The target was a SnoaL-like domain-containing protein from Alphaproteobacteria. The site addressed by the binder, a nanobody, comprised short helical stretches, the loops adjoining them and part of a strand.

Target sequence: MTDQTITDAEKAFAPIRAYIDALNSGDVDGVRAAYHFPHVLFNRGRVVHYPTADSFSLGDFLNRVGPDGWVRSSIDSHRVVLSGPQKVHFDVRFTRWRADGSAIGVHHSLYIVTEIDGRWGLQSRSSYG

Starting nanobody: EVQLVESGGGVVQPGGSLRLSCVASRITNSLSYMAWYRQTPGNQRDWLATIFKGDRKTYADSVKGRFTVSRDNAKNTVYLQMNSLRPEDTALYYCRDLINGYWGQGTLVTVSS

Modelled complex:
Amino acid sequence: MTDQTITDAEKAFAPIRAYIDALNSGDVDGVRAAYHFPHVLFNRGRVVHYPTADSFSLGDFLNRVGPDGWVRSSIDSHRVVLSGPQKVHFDVRFTRWRADGSAIGVHHSLYIVTEIDGRWGLQSRSSYG
Amino acid sequence: EVQLVESGGGVVQPGGSLRLSCVASRITNSLSYMAWYRQTPGNQRDWLATIFKGDRKTYADSVKGRFTVSRDNAKNTVYLQMNSLRPEDTALYYCRDLINGYWGQGTLVTVSS
């Protein structure tokens, strides 16, 4: 892996870190800023399409994970699955946590980030819950 | 449809305090995730604080230690206590329902000598 390739992967991962930080803060506009739109989530056999930033809210996520006691997520690790000039696919391992510090579980998601007009953003997520 | 109404804004001197209120006309469970933002003319709205289900609270670095978010479910109200106010806190303040994405109309806070 060349220095240029390492720099590109670091740039491409930054929106995923920004997304998780904003999600943990409950900052919906921070999440939107980390995304590209249209944004697509594939989750449990469903495709969820967010054509614009205004179509996205935290409600879907909070309603899904709130009953489990979710308060925050932490990124455990990531690896590049596929990469190209303006698109990187990451396998991201993360843990969801309860307020008492117990783990809800460990999750893997495939995140697709793209570079559009000089900005890397999270374009698509394939998630298992 | 849910309506969010902010109140408590006004003019205050630097170092002063204000308490903002956000009353929800018809929210069940959606008070579980509420946030405060502020906006100055020509700028995007800045996130300030979130109160989560179970009363977990998060704050932007710029207001941590000075602002406190709280909730009174019996009154369908979320509060923002603002202490040690500075001129840069001058803004239109909004509350937001994070489940449904609703915004309030805003309440103006002016911090000046």

Residues are numbered sequentially along each chain, without an antibody numbering scheme. However plausible, the structures and binding effects described here were all computed, not measured.

In the starting model, the binder's Trp47, Thr50, Phe52, Thr58 and Leu98 gathered around the target's Ser25–Asp27 turn, with both threonines hydrogen-bonded to its backbone. Binder Arg56 bonded to the backbone of target Asn24 and Val71, while binder Tyr33 and Ile99 rested against target Leu62. Binder Arg96 touched target Val28 and formed a salt bridge with Asp29, close to the like charge of Arg32.

## Round 1: Thr58Asp and Ile99Ser

The paired mutations Thr58Asp and Ile99Ser came out far behind the starting design in the prediction. Binder Thr58, in CDR2, had hydrogen-bonded to the backbone of target Ser25, and Ile99, in CDR3, had covered target Leu62. The variant could not be placed reliably. Burying a charge or losing hydrophobic contact could each have been responsible.

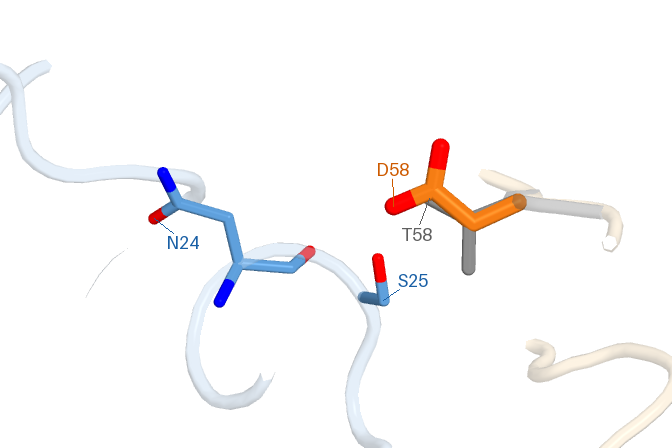
Thr58Asp overlaid on the earlier pose near target Asn24 and Ser25, with the old side chain gray, the new one orange and target residues blue. Only one of the repeated predictions is pictured each time, with dashes for its possible hydrogen bonds; some don't hold up in repeat predictions, and the text doesn't count them.

## Round 2: Leu98Phe

With Leu98Phe, in CDR3, the modelled interface deteriorated sharply. Leucine had lain against target Gly26, and phenylalanine yielded no dependable binding geometry. Because glycine lacks a side chain, this contact was made directly on the target's backbone, which may have left little room for a rigid ring.

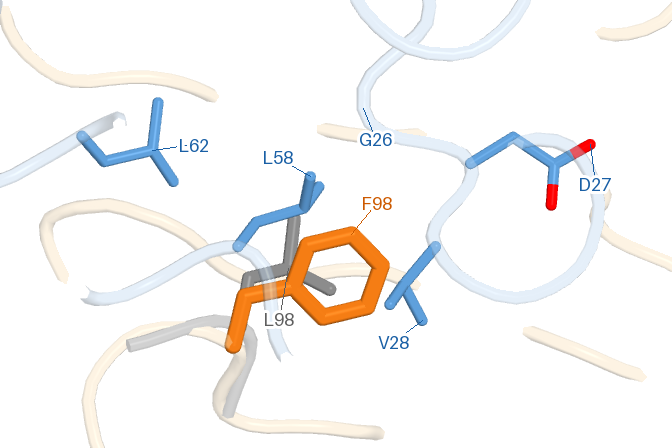
Leu98Phe overlaid on the earlier pose, with target Gly26, Val28, Leu58 and Leu62.

## Round 3: Leu98Arg and Ile99Lys

Combining Leu98Arg with Ile99Lys was predicted to be severely damaging. The original side chains had made nonpolar contacts with target Gly26 and Leu62, respectively, whereas the variant's position was uncertain. Adjacent positive charges would probably be costly to bury there, although their effects were not separated.

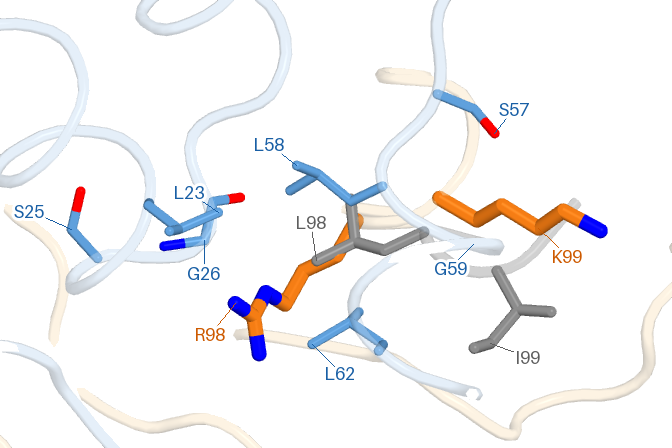
Leu98Arg and Ile99Lys, with target residues including Gly26, Leu58 and Leu62.

## Round 4: Leu98Ala

Leu98Ala fell far behind in the prediction, leaving the starting nanobody as the best design so far. Alanine removed most of the side chain that had met target Gly26, and no convincing complex emerged. Since both smaller and larger residues had fared poorly, the position appeared to require a particular fit.

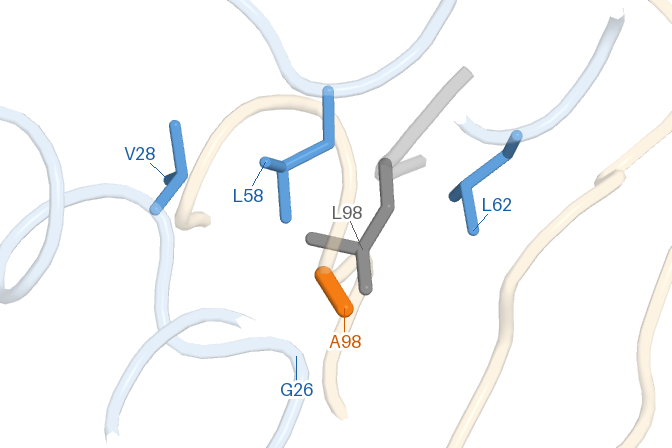
Leu98Ala beside target Gly26, Val28, Leu58 and Leu62.

## Round 5: Lys53Ser and Arg56Phe

With Lys53Ser and Arg56Phe, both in CDR2, the modelled interface improved greatly, and the pair was carried forward. Lys53 had only grazed target Gly66, whereas serine lay lightly against target Gly69, Trp70, Val71 and Ala99. Phe56 kept the contact with target Val71 but gave up arginine's hydrogen bonds to the backbone.

Elsewhere, binder Tyr33 gained contact with target Gly66 and Trp70 and a hydrogen bond to the Trp70 backbone. Shortening the lysine may have let this part of the nanobody settle closer, but this round alone could not assign the gain to either mutation.

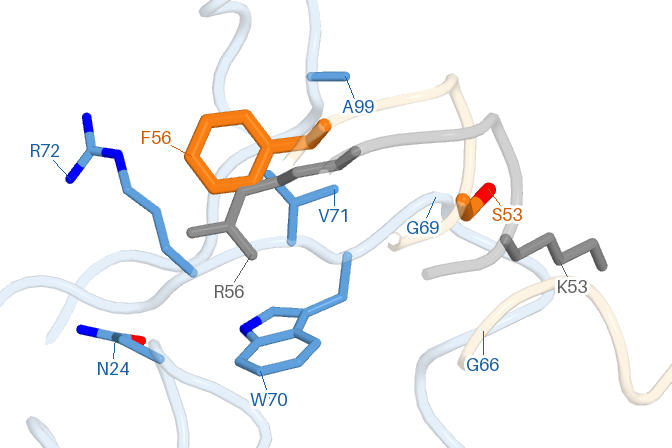
Lys53Ser and Arg56Phe, with target residues including Asn24, Gly66, Trp70 and Val71.

## Round 6: Leu98Thr

Made in the new best design so far, Leu98Thr was predicted to be highly damaging. Leucine's contact with target Gly26 gave way to an unresolved arrangement. Threonine is shorter, more polar and branched nearer the backbone, so it probably could not supply the same nonpolar surface.

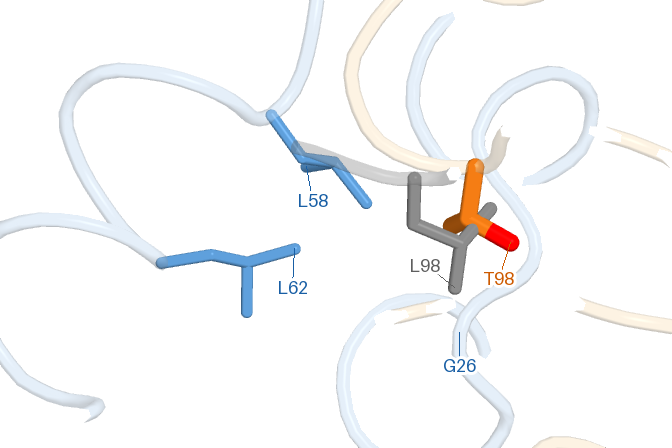
Leu98Thr near target Gly26, Leu58 and Leu62.

## Round 7: Thr50Val and Leu98Phe

Thr50Val together with Leu98Phe came out far behind in the prediction. Binder Thr50, in CDR2, had hydrogen-bonded to the backbone of target Ser25 and, like Leu98, touched target Gly26. No reliable placement was found for the variant. Valine lacks the bonding hydroxyl, but Leu98Phe had been damaging alone in the starting model, so the cost of Thr50Val remained unknown.

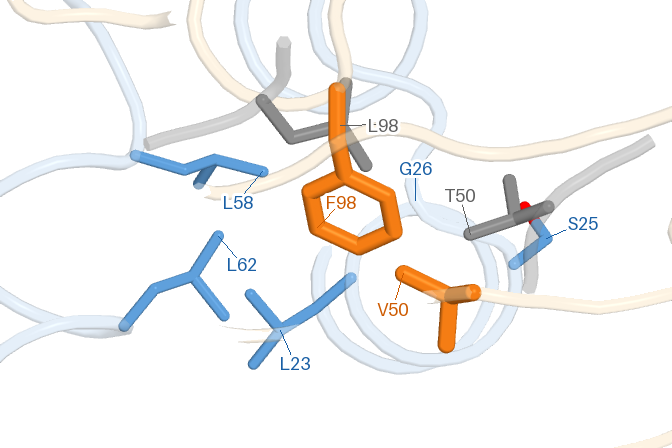
Thr50Val and Leu98Phe, with target residues including Ser25, Gly26 and Leu62.

## Round 8: Thr58Ile

The modelled interface deteriorated greatly with Thr58Ile. Threonine had both touched target Ser25 and bonded to its backbone, while the isoleucine variant had no well-defined orientation. Isoleucine keeps the branching but loses the hydroxyl and adds bulk, either of which could have disturbed a close polar contact.

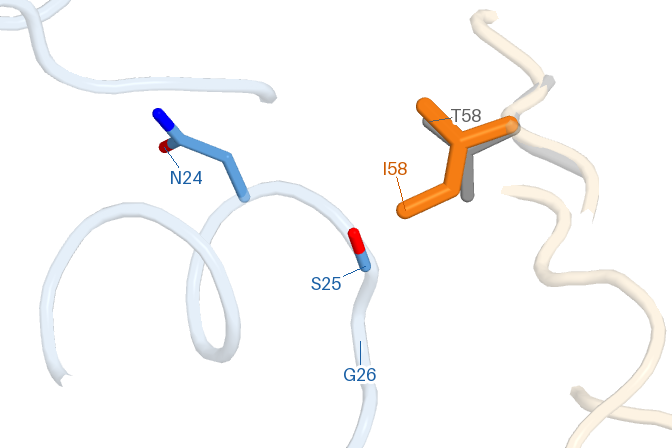
Thr58Ile overlaid on the earlier pose, with target Asn24, Ser25 and Gly26.

## Round 9: Phe56Asp and Leu98Ile

Phe56Asp with Leu98Ile was predicted to be strongly damaging. Binder Phe56 had rested on target Val71 and Leu98 on target Gly26, and the new contacts could not be established. Aspartate is a poor partner for a hydrophobic valine, and isoleucine shifts leucine's branch point, so either mutation might explain the loss.

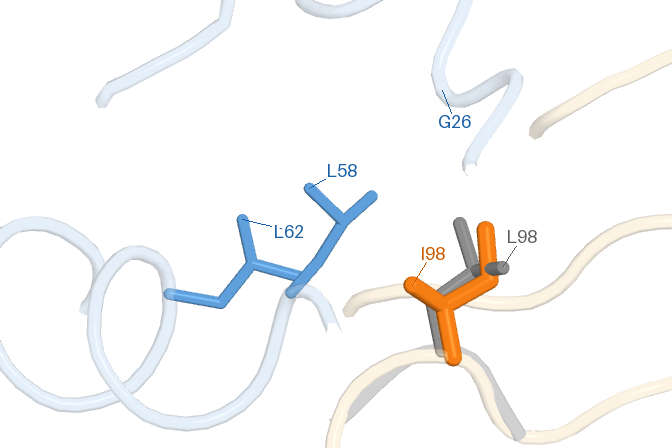
Leu98Ile overlaid on the earlier pose, with target Gly26, Leu58 and Leu62.

## Round 10: Tyr33Trp and Leu98Pro

The prediction put Tyr33Trp with Leu98Pro far behind the best design so far. Binder Tyr33, in CDR1, had contacted target Leu62, Gly66 and Trp70 and bonded to the Trp70 backbone, while Leu98 had covered target Gly26. The variant lacked a trustworthy binding mode. Tryptophan's larger ring, the missing hydroxyl or proline's constraint on CDR3 could all have contributed.

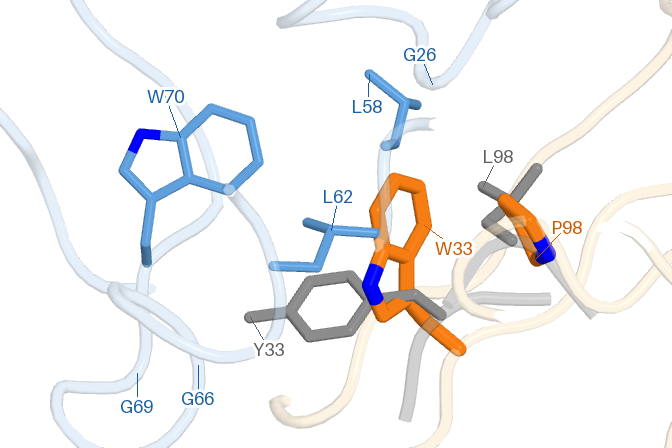
Tyr33Trp and Leu98Pro overlaid on the earlier pose, with target Gly26, Leu62, Gly66 and Trp70.

## Round 11: Gly54Ile

Gly54Ile, in CDR2, made the modelled interface deteriorate severely. Glycine had only brushed target Ala99. Isoleucine reached target Val71, and binder Arg96 regained its salt bridge with target Asp29, but binder Tyr33 lost its contacts with target Gly66 and Trp70, including the hydrogen bond. The added bulk apparently displaced interactions worth more than those it created.

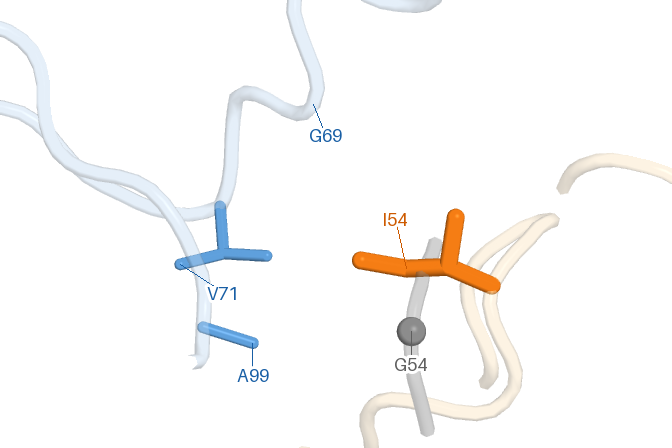
Gly54Ile beside target Gly69, Val71 and Ala99.

## Round 12: Leu98Met

Leu98Met was predicted to be very damaging. Where leucine had met target Gly26, methionine gave no credible arrangement. The two are similar in size and both nonpolar, which suggested that leucine's branched shape mattered as well as its hydrophobicity.

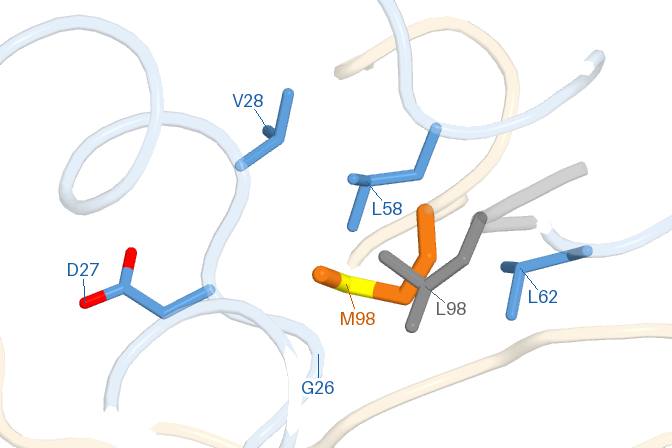
Leu98Met with target Gly26, Asp27, Val28, Leu58 and Leu62.

## Round 13: Tyr33Arg and Phe52Gly

Tyr33Arg combined with Phe52Gly came out far behind in the prediction. Both binder rings had contacted target Trp70, with Tyr33 also reaching target Leu62 and Gly66, and Phe52 target Ser25 and Val71. The variant could not be positioned with confidence, plausibly because so much aromatic surface had been removed, though neither mutation was isolated.

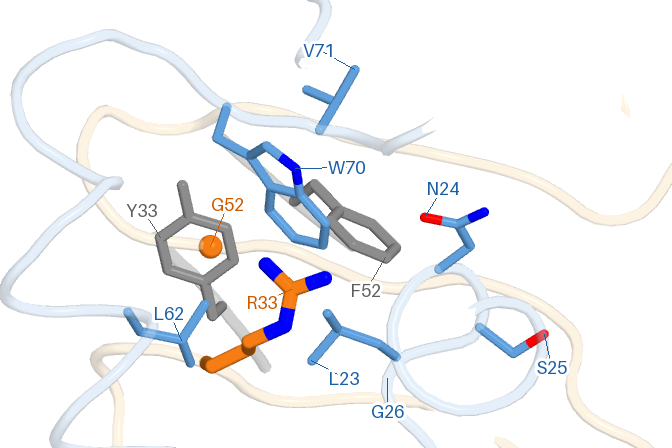
Tyr33Arg and Phe52Gly, with target residues including Ser25, Leu62, Trp70 and Val71.

## Round 14: Phe56Arg

The reversion Phe56Arg was predicted to be advantageous and was carried forward. Arginine kept the contact with target Val71 and restored hydrogen bonds to the backbone of target Asn24 and Val71. Its aliphatic stem and polar tip apparently suited this mixed surface better than a ring. The best design so far now differed from the start only by Lys53Ser, which identified that mutation as the source of the gain in round 5.

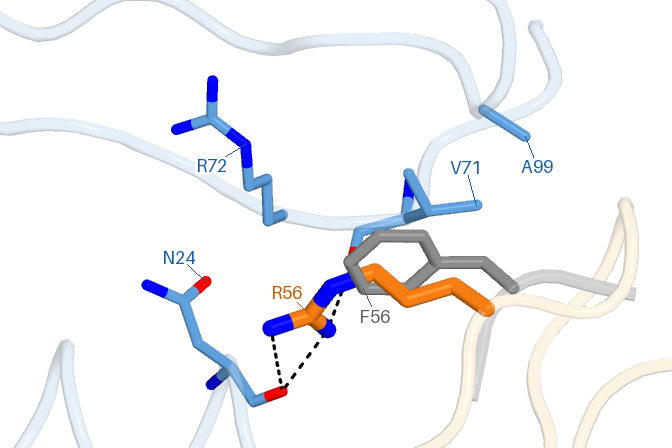
Phe56Arg with target Asn24, Val71, Arg72 and Ala99.

## Round 15: Gly54Phe

With Gly54Phe, the modelled interface deteriorated drastically. Glycine had made only glancing contact with target Ala99, and phenylalanine left the complex poorly defined. Taken with Gly54Ile, this suggested that the loop needed either the space or the backbone flexibility that glycine provides.

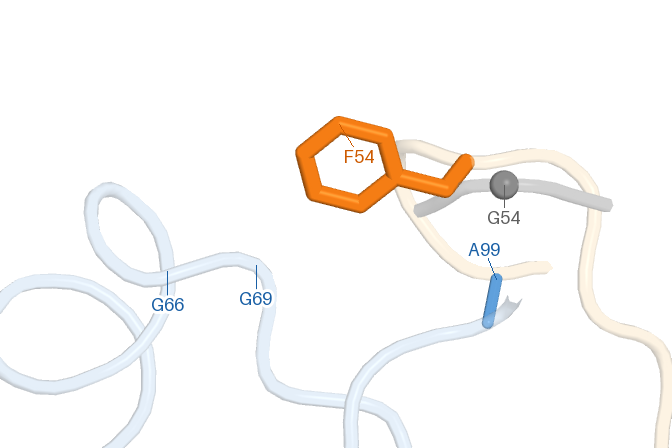
Gly54Phe near target Gly66, Gly69 and Ala99.

## Round 16: Ser53Ala and Thr58Val

Ser53Ala with Thr58Val came out behind in the prediction, though by less than the earlier losses. Ala53 still grazed target Val71 and Ala99 but no longer Gly69 or Trp70. Val58 stayed against target Ser25 without the hydrogen bond. Each mutation removed a hydroxyl with little change in size, which may explain the milder loss, but their shares could not be separated.

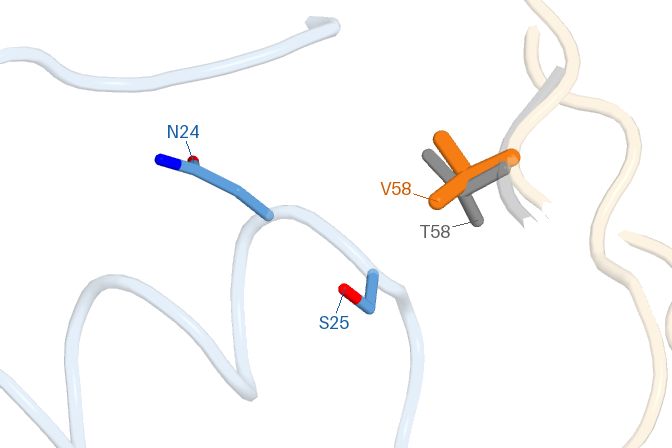
Thr58Val beside target Asn24 and Ser25.

## Round 17: Gly101Asp

Gly101Asp, in CDR3, came out far ahead in the prediction and was retained. Glycine had made no persistent contact, whereas aspartate lay against target Ser57, and binder Arg96 regained contact with target Val28. The new side chain probably extended the interface and may have steadied CDR3. It formed no salt bridge with the target, so the role of its charge was unclear.

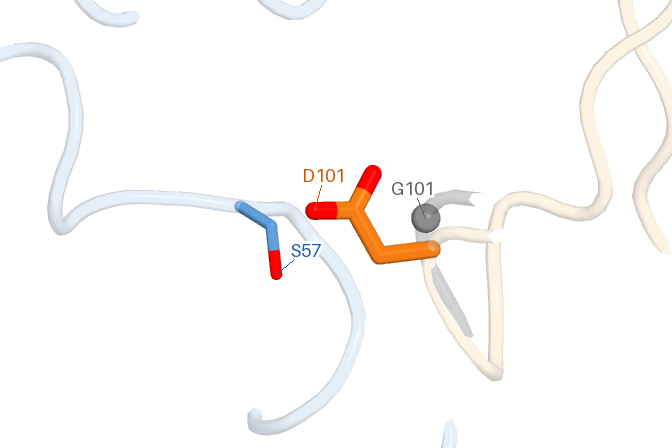
Gly101Asp beside target Ser57.

## Round 18: Ser32Asp

Ser32Asp, in CDR1, was predicted to be tolerated, with essentially no change, and was not kept. Neither side chain engaged the target consistently, as would be expected of a position outside the interface. Binder Ser53 gained a hydrogen bond to the backbone of target Gly69 without evident benefit.

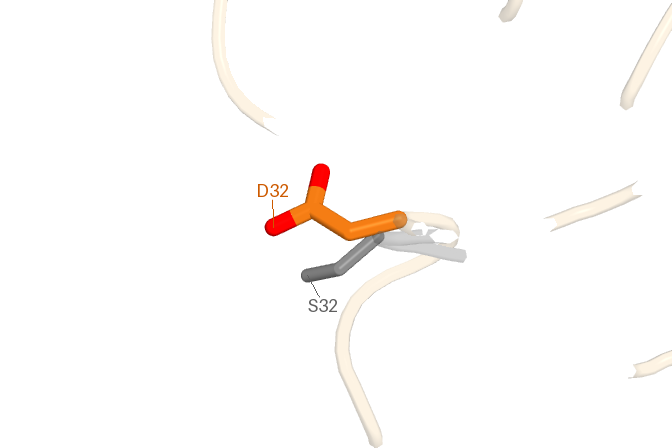
Ser32Asp, with no target residue close enough to be drawn.

## The resulting design

The best design overall was that of round 17. It carried Lys53Ser and Gly101Asp, had a confidently modelled interface and came out far ahead of the start in the prediction.

Final sequence: EVQLVESGGGVVQPGGSLRLSCVASRITNSLSYMAWYRQTPGNQRDWLATIFSGDRKTYADSVKGRFTVSRDNAKNTVYLQMNSLRPEDTALYYCRDLINDYWGQGTLVTVSS

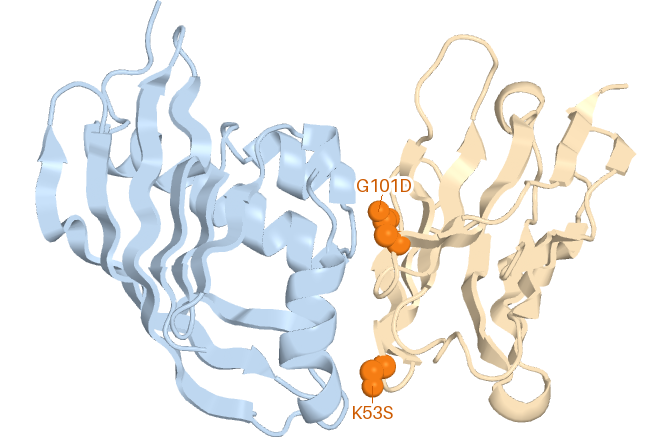
The final complex, with the target pale blue, the binder pale orange and the mutated side chains Ser53 and Asp101 as orange spheres.

The predictions favored a binder that hydrogen-bonded to the target's exposed backbone and surrounded those bonds with closely fitted side chains. Binder Thr50 and Thr58 supplied small hydroxyl-bearing groups at the target's Ser25–Gly26 turn, and Arg56 a long donor for target Asn24 and Val71. Aromatic binder residues met target Trp70 (Tyr33 and Phe52) and target Ser25 and Asp27 (Trp47). In CDR3, Leu98 and Ile99 provided aliphatic surface for target Gly26 and Leu62, with every tested replacement of Leu98 disfavored, alone or in combination. The gains came from a small serine at binder position 53 and an aspartate at 101 that reached target Ser57.

The models argued against bulk at binder position 54, any reshaping of Leu98 and replacement of Thr58. Evidence against changing binder positions 33, 50, 52 and 99 was weaker, coming only from paired mutations. An added contact, even a salt bridge, was not favored when it came at the expense of binder Tyr33's hold on target Trp70.